Interviewer: The target is a bacterial PUA domain-containing protein: MPKKGLAARERWIAFGTKPKGRISVDDGAKEALLNGKSLLSVGITVLEGNFETGDIVSVIDRESSEFARGKAGLSSKQLDKVKGSRYDKEIIHRDNIVIL

The starting binder is a nanobody: QVQLVESGGGLVQPGGSLRLSCAASGFTFRLYVMGWFRQDPGKEREFVAALSIIRGITAYADSVKGRFTISRDNAKNTLYLQMNNPKPEDTAVYYCARLRRVRIMLEPGEYNYWGQGTQVTVSS

Predicted starting complex, target first:
């Protein structure tokens, strides 16, 4: 079946611009995202690229495969300070994640 | 390394039953959409069934709906295809495969790992 049913915002996140960075996540974070949850800082393992809040980033699994894209809620500099640790705000809100 | 190993194939009478298994290793099995495909000599691989991780959705080729059931056991890292009431046209090599991405599970080109296949022959 072809891809269908994506809203215009989701199409823009997935295909409308080149991702500005890559966020690698562990299996727990991948499972959470696949179940419709937001990306939290504790599940992030590697951060690549320079991006600002609002930029589109790739989300990468432990096999180095892009499985999602999302709109970053923090800049790369802010995220570098909190990745892998608890942080009270989601890194990418669930409404801004598209599973590929 | 990712490995998929099918078993359970063989000769079966029309109207009987057969269960295929696919033992998976080298990856976190529960996080991947899995599918079954089949192939006649000289033909392209044909979609049979897939089991999505999103919403627990199953998909079946029209030719097998109501007769075949896909399932998985995440504790055993094993995918199953229960083949009830097989017909001679179900004769084929059956392949287990792992989907590259989640959204397009009917296309063989979207699967990046494949098993070696197991032959199912339905006598006429």
């Amino acid at each position: 079946m072809p891809k269908k049913g994506l809203a215009a915002r989701e199409r823009w996140i997935a295909f409308g611009t080149k991702p500005k960075g890559r966020i690698s996540v562990d299996d727990g974070a991948k499972e959470a995202l696949l179940n419709g949850k937001s990306l939290l800082s504790v599940g992030i393992t590697v951060l690549e690229g320079n991006f600002e809040t609002g930029d589109i980033v790739s989300v990468i699994d432990r096999e180095s495969s892009e499985f999602a894209r999302g709109k970053a809620g923090l800049s790369s500099k802010q995220l570098d300070k909190v990745k892998g640790s608890r942080y009270d705000k989601e890194i990418i809100h669930r409404d801004n994640i598209v599973i590929l | 390394q990712v490995q998929l190993v099918e078993s359970g194939g063989g000769l079966v009478q029309p109207g009987g039953s057969l269960r295929l298994s696919c033992a998976a290793s080298g990856f976190t099995f529960r996080l991947y959409v899995m599918g079954w495909f089949r192939q006649d000599p000289g033909k392209e691989r044909e979609f049979v069934a897939a089991l999505s991780i999103i919403r627990g959705i199953t998909a079946y080729a029209d030719s097998v709906k109501g007769r075949f059931t896909i399932s998985r056991d995440n504790a055993k890292n094993t995918l199953y295809l229960q083949m009830n009431n097989p017909k001679p046209e179900d004769t084929a090599v059956y392949y287990c495969a792992r989907l590259r991405r989640v959204r397009i599970m009917l296309e063989p080109g979207e699967y990046n790992y494949w098993g070696q296949g197991t032959q199912v022959t339905v006598s006429s």

How does it sit?

Designer: All three binding loops take part, numbered here sequentially along the chain rather than by an antibody scheme. In CDR1, Thr28, Arg30 and Leu31 meet the target helix bearing Asp27 and Glu31, while Tyr32 hydrogen-bonds to the target's Lys30, Asp61 and Glu63. Ile53 of CDR2 rests against the target's Leu34. In CDR3, Arg98 forms a salt bridge with the target's Glu63, and residues 101 to 104 lie along its Ile99, Leu100, Lys3 and Leu6. All these structures and outcomes come from computation, with nothing measured by experiment.

Interviewer: Do valine in place of the binder's Ile54 and proline in place of Arg101 raise, lower or preserve binding?

Designer: They lower predicted binding sharply, and no reliable pose emerges. Ile54 only grazes the target's Leu34, while Arg101 lies against its Leu100. Proline may distort CDR3, but either mutation could be responsible.

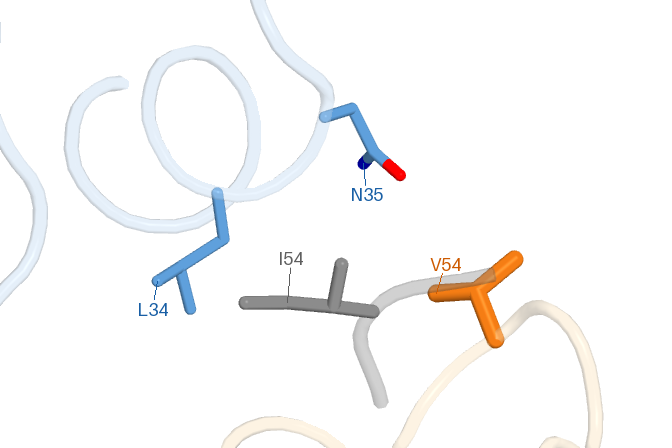
Valine in place of Ile54, overlaid on the earlier pose near target Leu34 and Asn35, with the old side chain gray, the new orange and the target blue. The close-ups each come from a single predicted structure, whose polar contacts are dashed; only those that persist from model to model count as bonds in the text.

Interviewer: What is your verdict on leucine in place of the binder's Met34?

Designer: A large predicted help, making this the best design so far. Neither side chain at this CDR1 position steadily touches the target, so the effect is probably indirect, perhaps through how the loops settle. Ile54 now packs against the target's Glu31 and Leu34, and Val102 also reaches that leucine, while Ile53 leaves it.

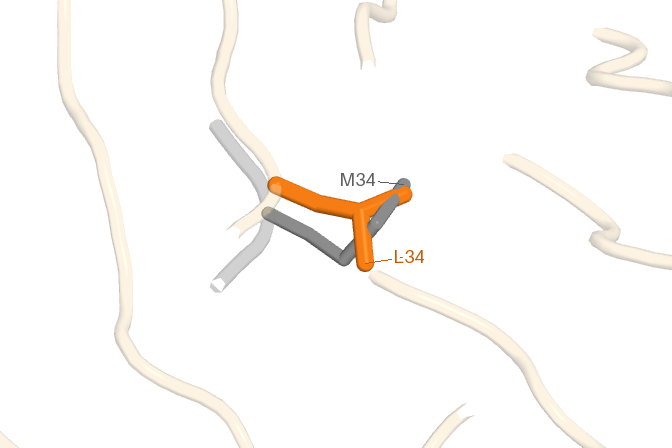
Leucine in place of the binder's Met34, with no target residue near enough to draw.

Interviewer: Which way does binding move with aspartate in place of Val102 and tryptophan in place of Arg103?

Designer: Steeply downward, in the prediction. Aspartate gains a salt bridge to the target's Lys30 but loses valine's contacts with its Phe67 and Ile99. Tryptophan lies against the target's Pro2, Ile99 and Leu100, without arginine's hydrogen bonds to the backbone there. A charge in a greasy patch and the missing bonds are both plausible costs.

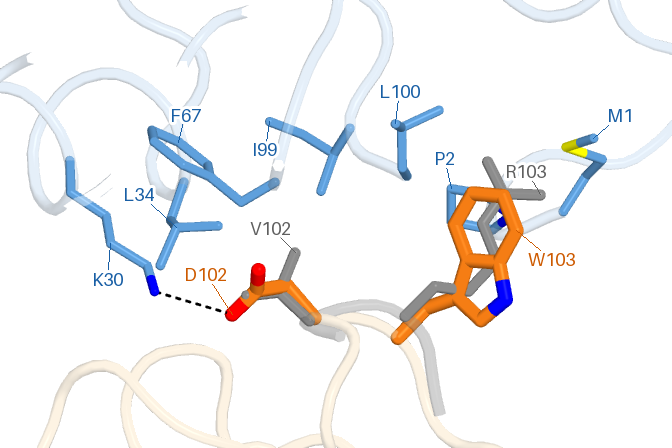
Aspartate in place of Val102 and tryptophan in place of Arg103, with target Pro2, Lys30, Leu34, Phe67, Ile99 and Leu100.

Interviewer: Is tyrosine in place of Leu31, with glutamine in place of Arg100, an improvement or a regression?

Designer: A large predicted regression, with no dependable placement on the target. Leu31 nestles against the target's Asp27, Lys30 and Glu31, where tyrosine may be too bulky. Arg100 only brushes the target's Ser65, though its replacement could matter too.

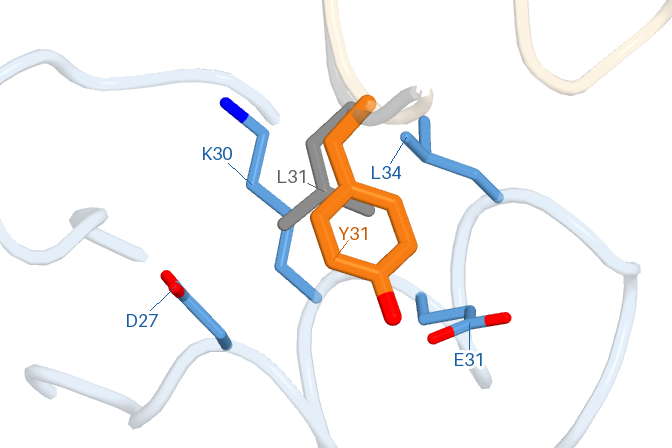
Tyrosine in place of Leu31, overlaid on the earlier pose beside target Asp27, Lys30, Glu31 and Leu34.

Interviewer: With tryptophan in place of the binder's Arg100, is the complex more or less stable?

Designer: Less stable, as modelled. The light touch on the target's Ser65 becomes a backbone hydrogen bond, but the pose shifts. Arg55 and Val102 gain contacts with the target's Ile99 and Leu100 respectively, while Thr28 loses the target's Asp27, and Val102 loses its Leu34 and Ile99. The gains apparently don't cover those losses.

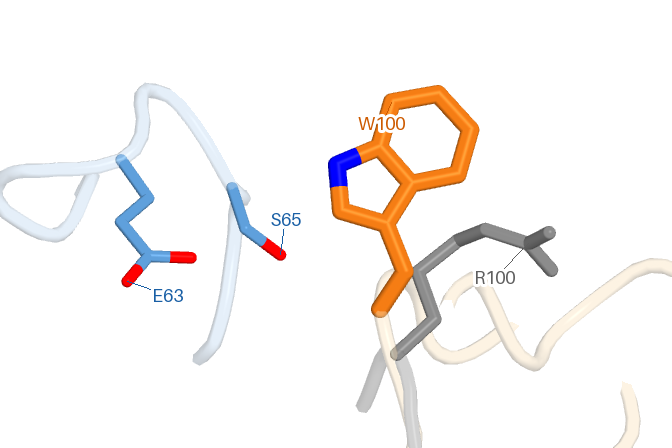
Tryptophan in place of Arg100, with target Glu63 and Ser65.

Interviewer: Would lysine in place of Tyr32 and leucine in place of Arg103 compromise the binder's hold?

Designer: Yes, severely, by prediction, and no convincing pose remains. Tyr32 hydrogen-bonds to the target's Glu63, and Arg103 to the backbone of its Ile99 and Leu100. Lysine could in principle pair with glutamate, but a complementary charge doesn't rescue this candidate.

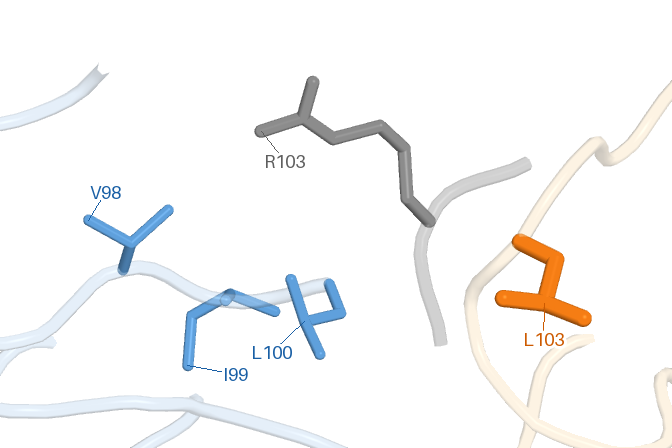
Leucine in place of Arg103, overlaid on the earlier pose near target Val98, Ile99 and Leu100.

Interviewer: Does threonine in place of Ile54 raise, lower or preserve binding?

Designer: It lowers predicted binding. Isoleucine covers the target's Glu31, Leu34 and Asn35, whereas threonine reaches only Leu34. Ile53 regains that leucine, but Val102 loses the target's Phe67. A smaller, more polar side chain seems to cover this helix less well.

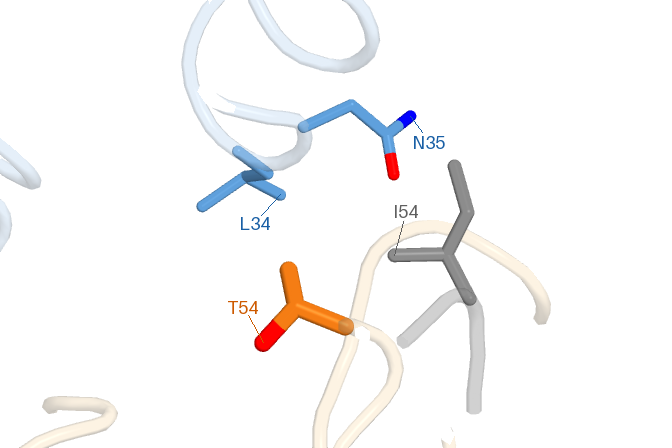
Threonine in place of Ile54 beside target Leu34 and Asn35, with the old binder overlaid on the new pose.

Interviewer: Are leucine in place of Phe27 and valine in place of Leu31 a help or a hindrance?

Designer: A major predicted hindrance, leaving the pose uncertain. Phe27 hardly meets the target's Glu63, but may support CDR1 from within. Valine may be too short to match Leu31's packing against the target's Asp27, Lys30 and Glu31. The two effects can't be separated.

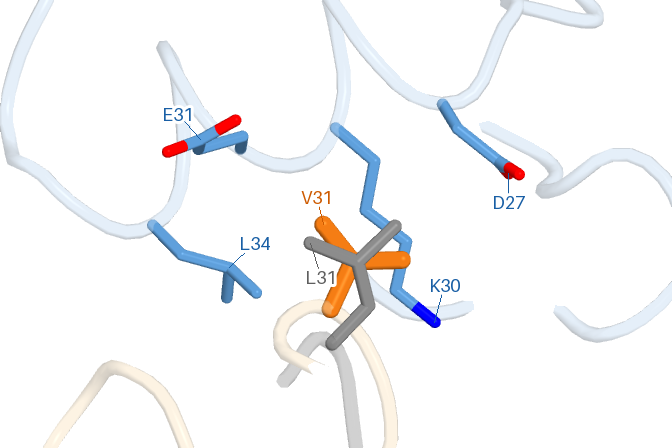
Valine in place of Leu31, with target Asp27, Lys30, Glu31 and Leu34.

Interviewer: Which way does binding go with asparagine in place of Ser52 and glycine in place of Leu106?

Designer: Upward, by prediction, so both join Leu34 in the best design so far. Neither position, in CDR2 and CDR3 respectively, holds a steady target contact before or after. Elsewhere, Arg55 gains a hydrogen bond to the backbone of the target's Leu34 and Arg101 a salt bridge to its Glu66, while Val102 loses the target's Phe67. The loops may settle differently, though neither mutation can be credited alone.

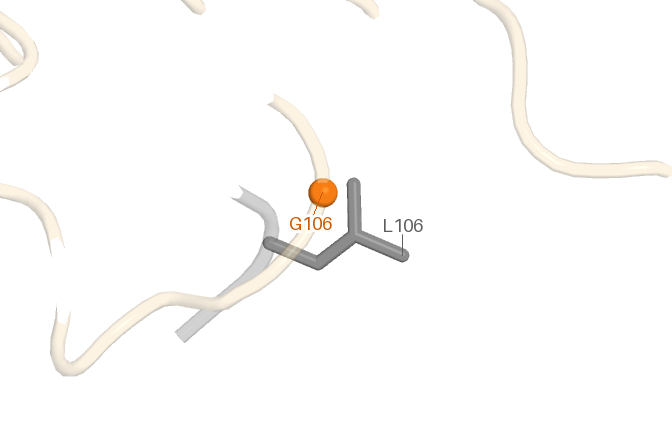
Glycine in place of Leu106, with no target residue near enough to draw.

Interviewer: Is leucine in place of Ile54, with lysine in place of Tyr113, an improvement or a regression?

Designer: A predicted improvement, and both carry forward in the best design so far. Isoleucine by now touches the target's Glu31 and Leu34, and leucine adds Asn35. Tyr113 only skims the target's Glu63, and lysine makes no steady contact. Leucine's different branching may fit the helix better, but lysine could also contribute.

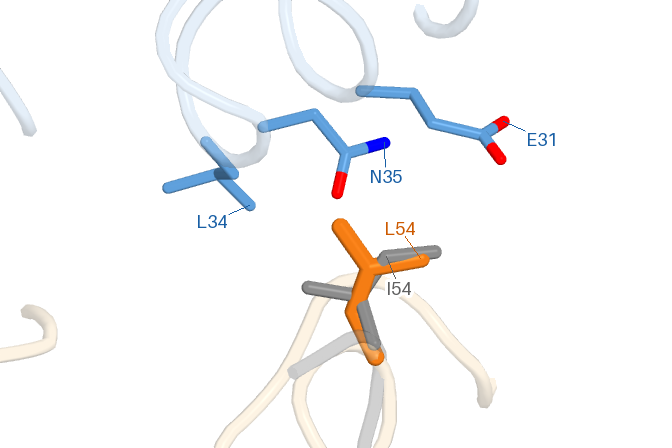
Leucine in place of Ile54, with target Glu31, Leu34 and Asn35.

Interviewer: Does serine in place of Arg103 make the complex more or less stable?

Designer: Much less stable, as computed. Arginine lies against the target's Leu6, Ile99 and Leu100, pairing backbone to backbone with Leu100. Serine touches the target's Lys3 and Leu100 and still hydrogen-bonds to the latter's backbone, but loses Leu6 and Ile99. That suggests arginine's long side chain matters as a packing surface.

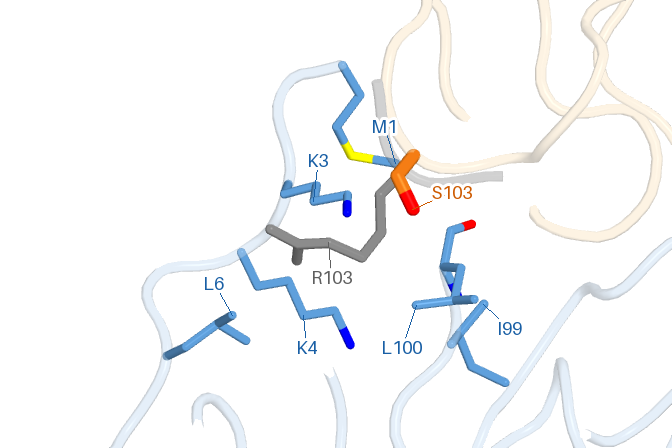
Serine in place of Arg103, with target Lys3, Leu6, Ile99 and Leu100.

Interviewer: Would serine in place of Leu54 and tyrosine in place of Arg101 loosen the hold?

Designer: Yes, the predicted hold is far weaker, with no trustworthy pose. Serine offers little to replace leucine's packing on the target helix. Tyrosine cannot reproduce Arg101's salt bridge to the target's Glu66, even if it could lie against its Leu100. Either loss may be enough.

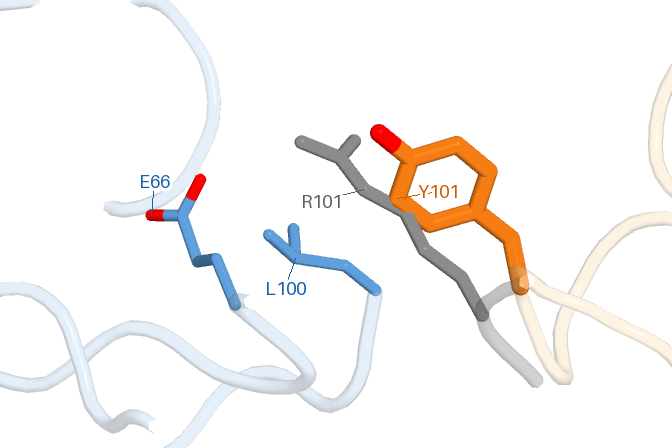
Tyrosine in place of Arg101, with target Glu66 and Leu100.

Interviewer: What do arginine in place of Thr28 and tryptophan in place of Arg55 do to binding?

Designer: They lower it greatly in the prediction, which finds no settled pose. Thr28 hydrogen-bonds to the target's Asp27, and Arg55 to the backbone of its Leu34. Both replacements can donate hydrogen bonds, but their shapes may not suit those partners.

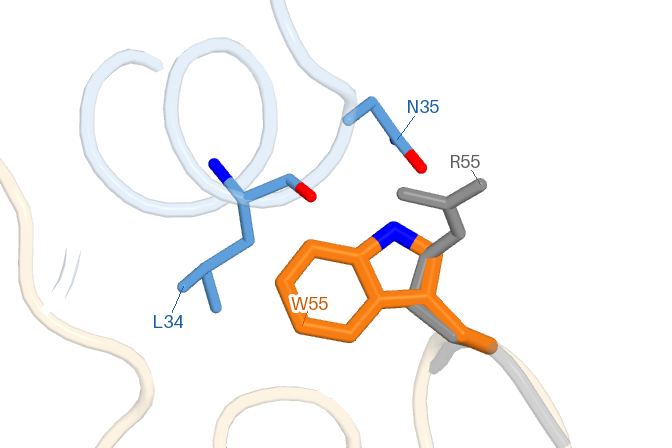
Tryptophan in place of Arg55, overlaid on the earlier pose near target Leu34 and Asn35.

Interviewer: What is your verdict on phenylalanine in place of both Leu54 and Arg100?

Designer: A large predicted hindrance, without a credible pose. A rigid ring may not fit where leucine meets the target's Glu31, Leu34 and Asn35. Arg100 makes only glancing contact with the target's Ser65, yet tryptophan there was costly by itself, so both mutations are suspects.

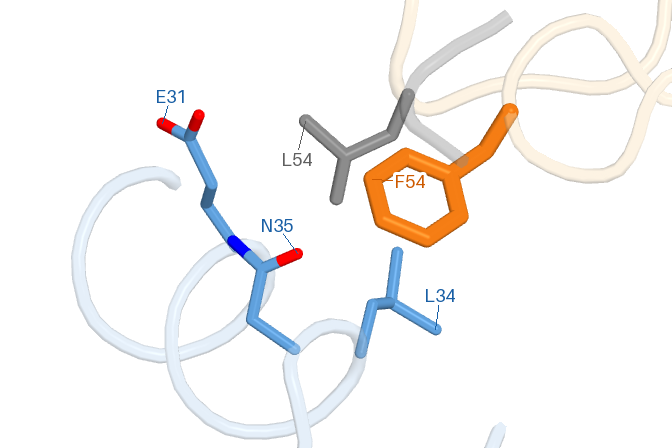
Phenylalanine in place of Leu54, with target Glu31, Leu34 and Asn35.

Interviewer: Which way does binding move with arginine in place of both Tyr32 and Leu54?

Designer: Far downward, as modelled, and the binder's position becomes unclear. Tyrosine bonds to the target's Glu63 and leucine packs beside its Glu31, so positive charges might seem suitable. These spots may depend more on shape, though the pair can't show which mutation costs more.

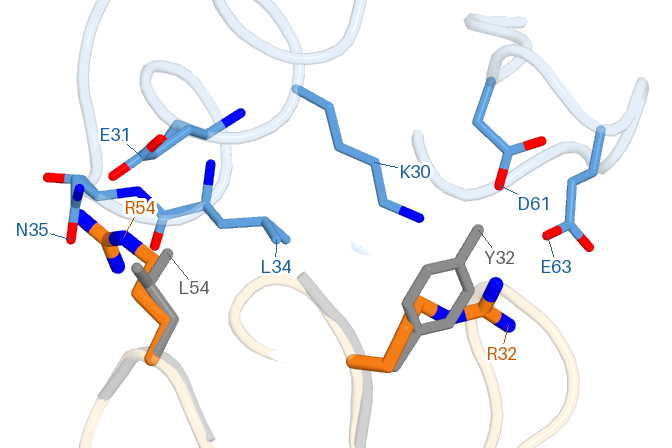
Arginine in place of Tyr32 and Leu54, overlaid on the earlier pose near target Lys30, Glu31, Leu34, Asn35, Asp61 and Glu63.

Interviewer: Is asparagine in place of Tyr32, with phenylalanine in place of Arg103, an improvement or a regression?

Designer: A steep predicted regression, with no reliable pose. Asparagine may fall short of the target's Glu63, which tyrosine reaches. Phenylalanine is hydrophobic, but may not follow the target's Leu6, Ile99 and Leu100 as flexible arginine does.

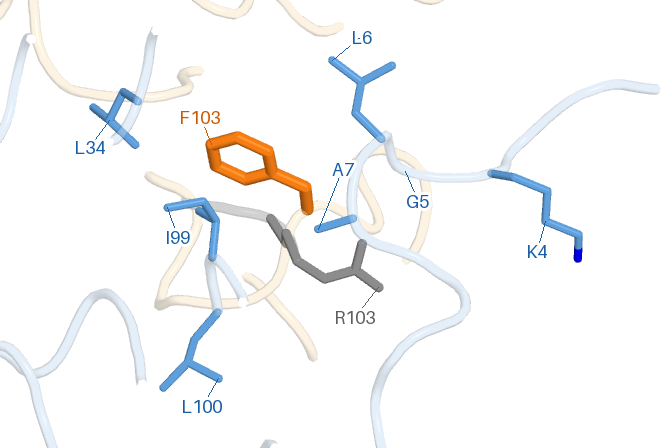
Phenylalanine in place of Arg103, with target Lys4, Leu6, Ile99 and Leu100.

Interviewer: With valine in place of Thr28 and serine in place of Arg98, is the complex more or less stable?

Designer: Far less stable, by prediction, with no clear pose. Valine lacks threonine's hydroxyl for bonding to the target's Asp27, and serine lacks the charge for Arg98's salt bridge to its Glu63. Losing either could unseat the binder.

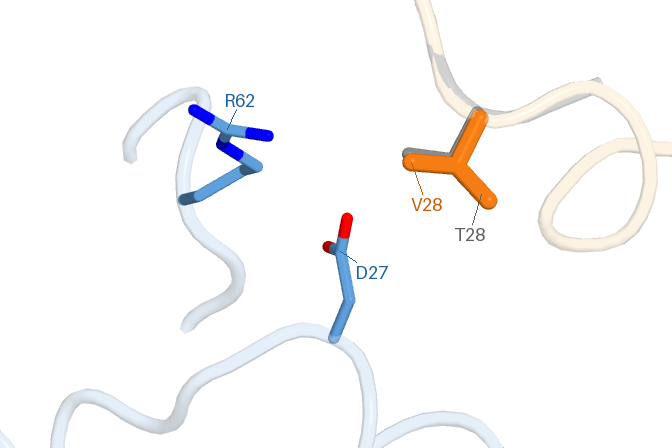
Valine in place of Thr28, overlaid on the earlier pose near target Asp27 and Arg62.

Interviewer: Which design comes out best overall?

Designer: The one carrying Leu34, Asn52, Leu54, Gly106 and Lys113. Its modelled interface is confident, and its predicted binding is far better than the starting design's.

Its sequence is: QVQLVESGGGLVQPGGSLRLSCAASGFTFRLYVLGWFRQDPGKEREFVAALNILRGITAYADSVKGRFTISRDNAKNTLYLQMNNPKPEDTAVYYCARLRRVRIMGEPGEYNKWGQGTQVTVSS

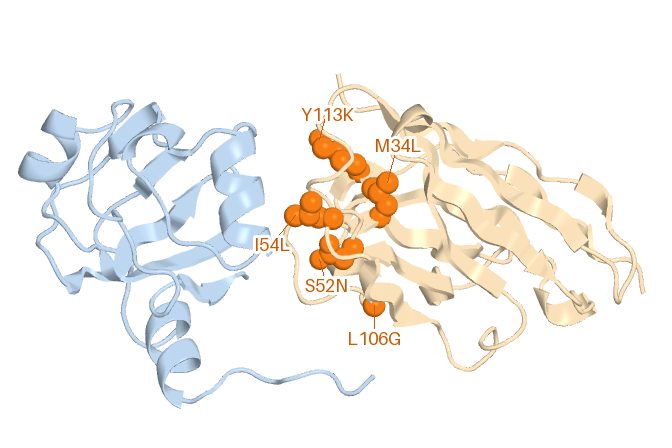
The whole final complex, with the target pale blue, the binder pale orange and side chains that differ from the start as orange spheres.

Interviewer: What does this target want from a binder?

Designer: The predictions favor polar partners for its acidic residues: Thr28 for the target's Asp27, Arg30 for its Glu31, Tyr32 and Arg98 for its Glu63, and Arg101 for its Glu66. Against its helix, they favor medium-sized aliphatic side chains, leucine at binder positions 31 and 54, with Arg55 bonding to the backbone. Along its Ile99 and Leu100, they favor a small hydrophobic residue at binder position 102 and a long arginine at 103, both pairing with the target's backbone. Leucine at binder position 34 helps without steady contact of its own.

Single mutations argue against threonine at binder position 54, serine at 103 and tryptophan at 100. More tentatively, paired mutations argue against rings at 31, 54 or 103, a negative charge at 102, and replacing Tyr32 or the other polar partners. The predictions favor preserving the existing packing and backbone pairing over trading them for a new salt bridge or hydrogen bond.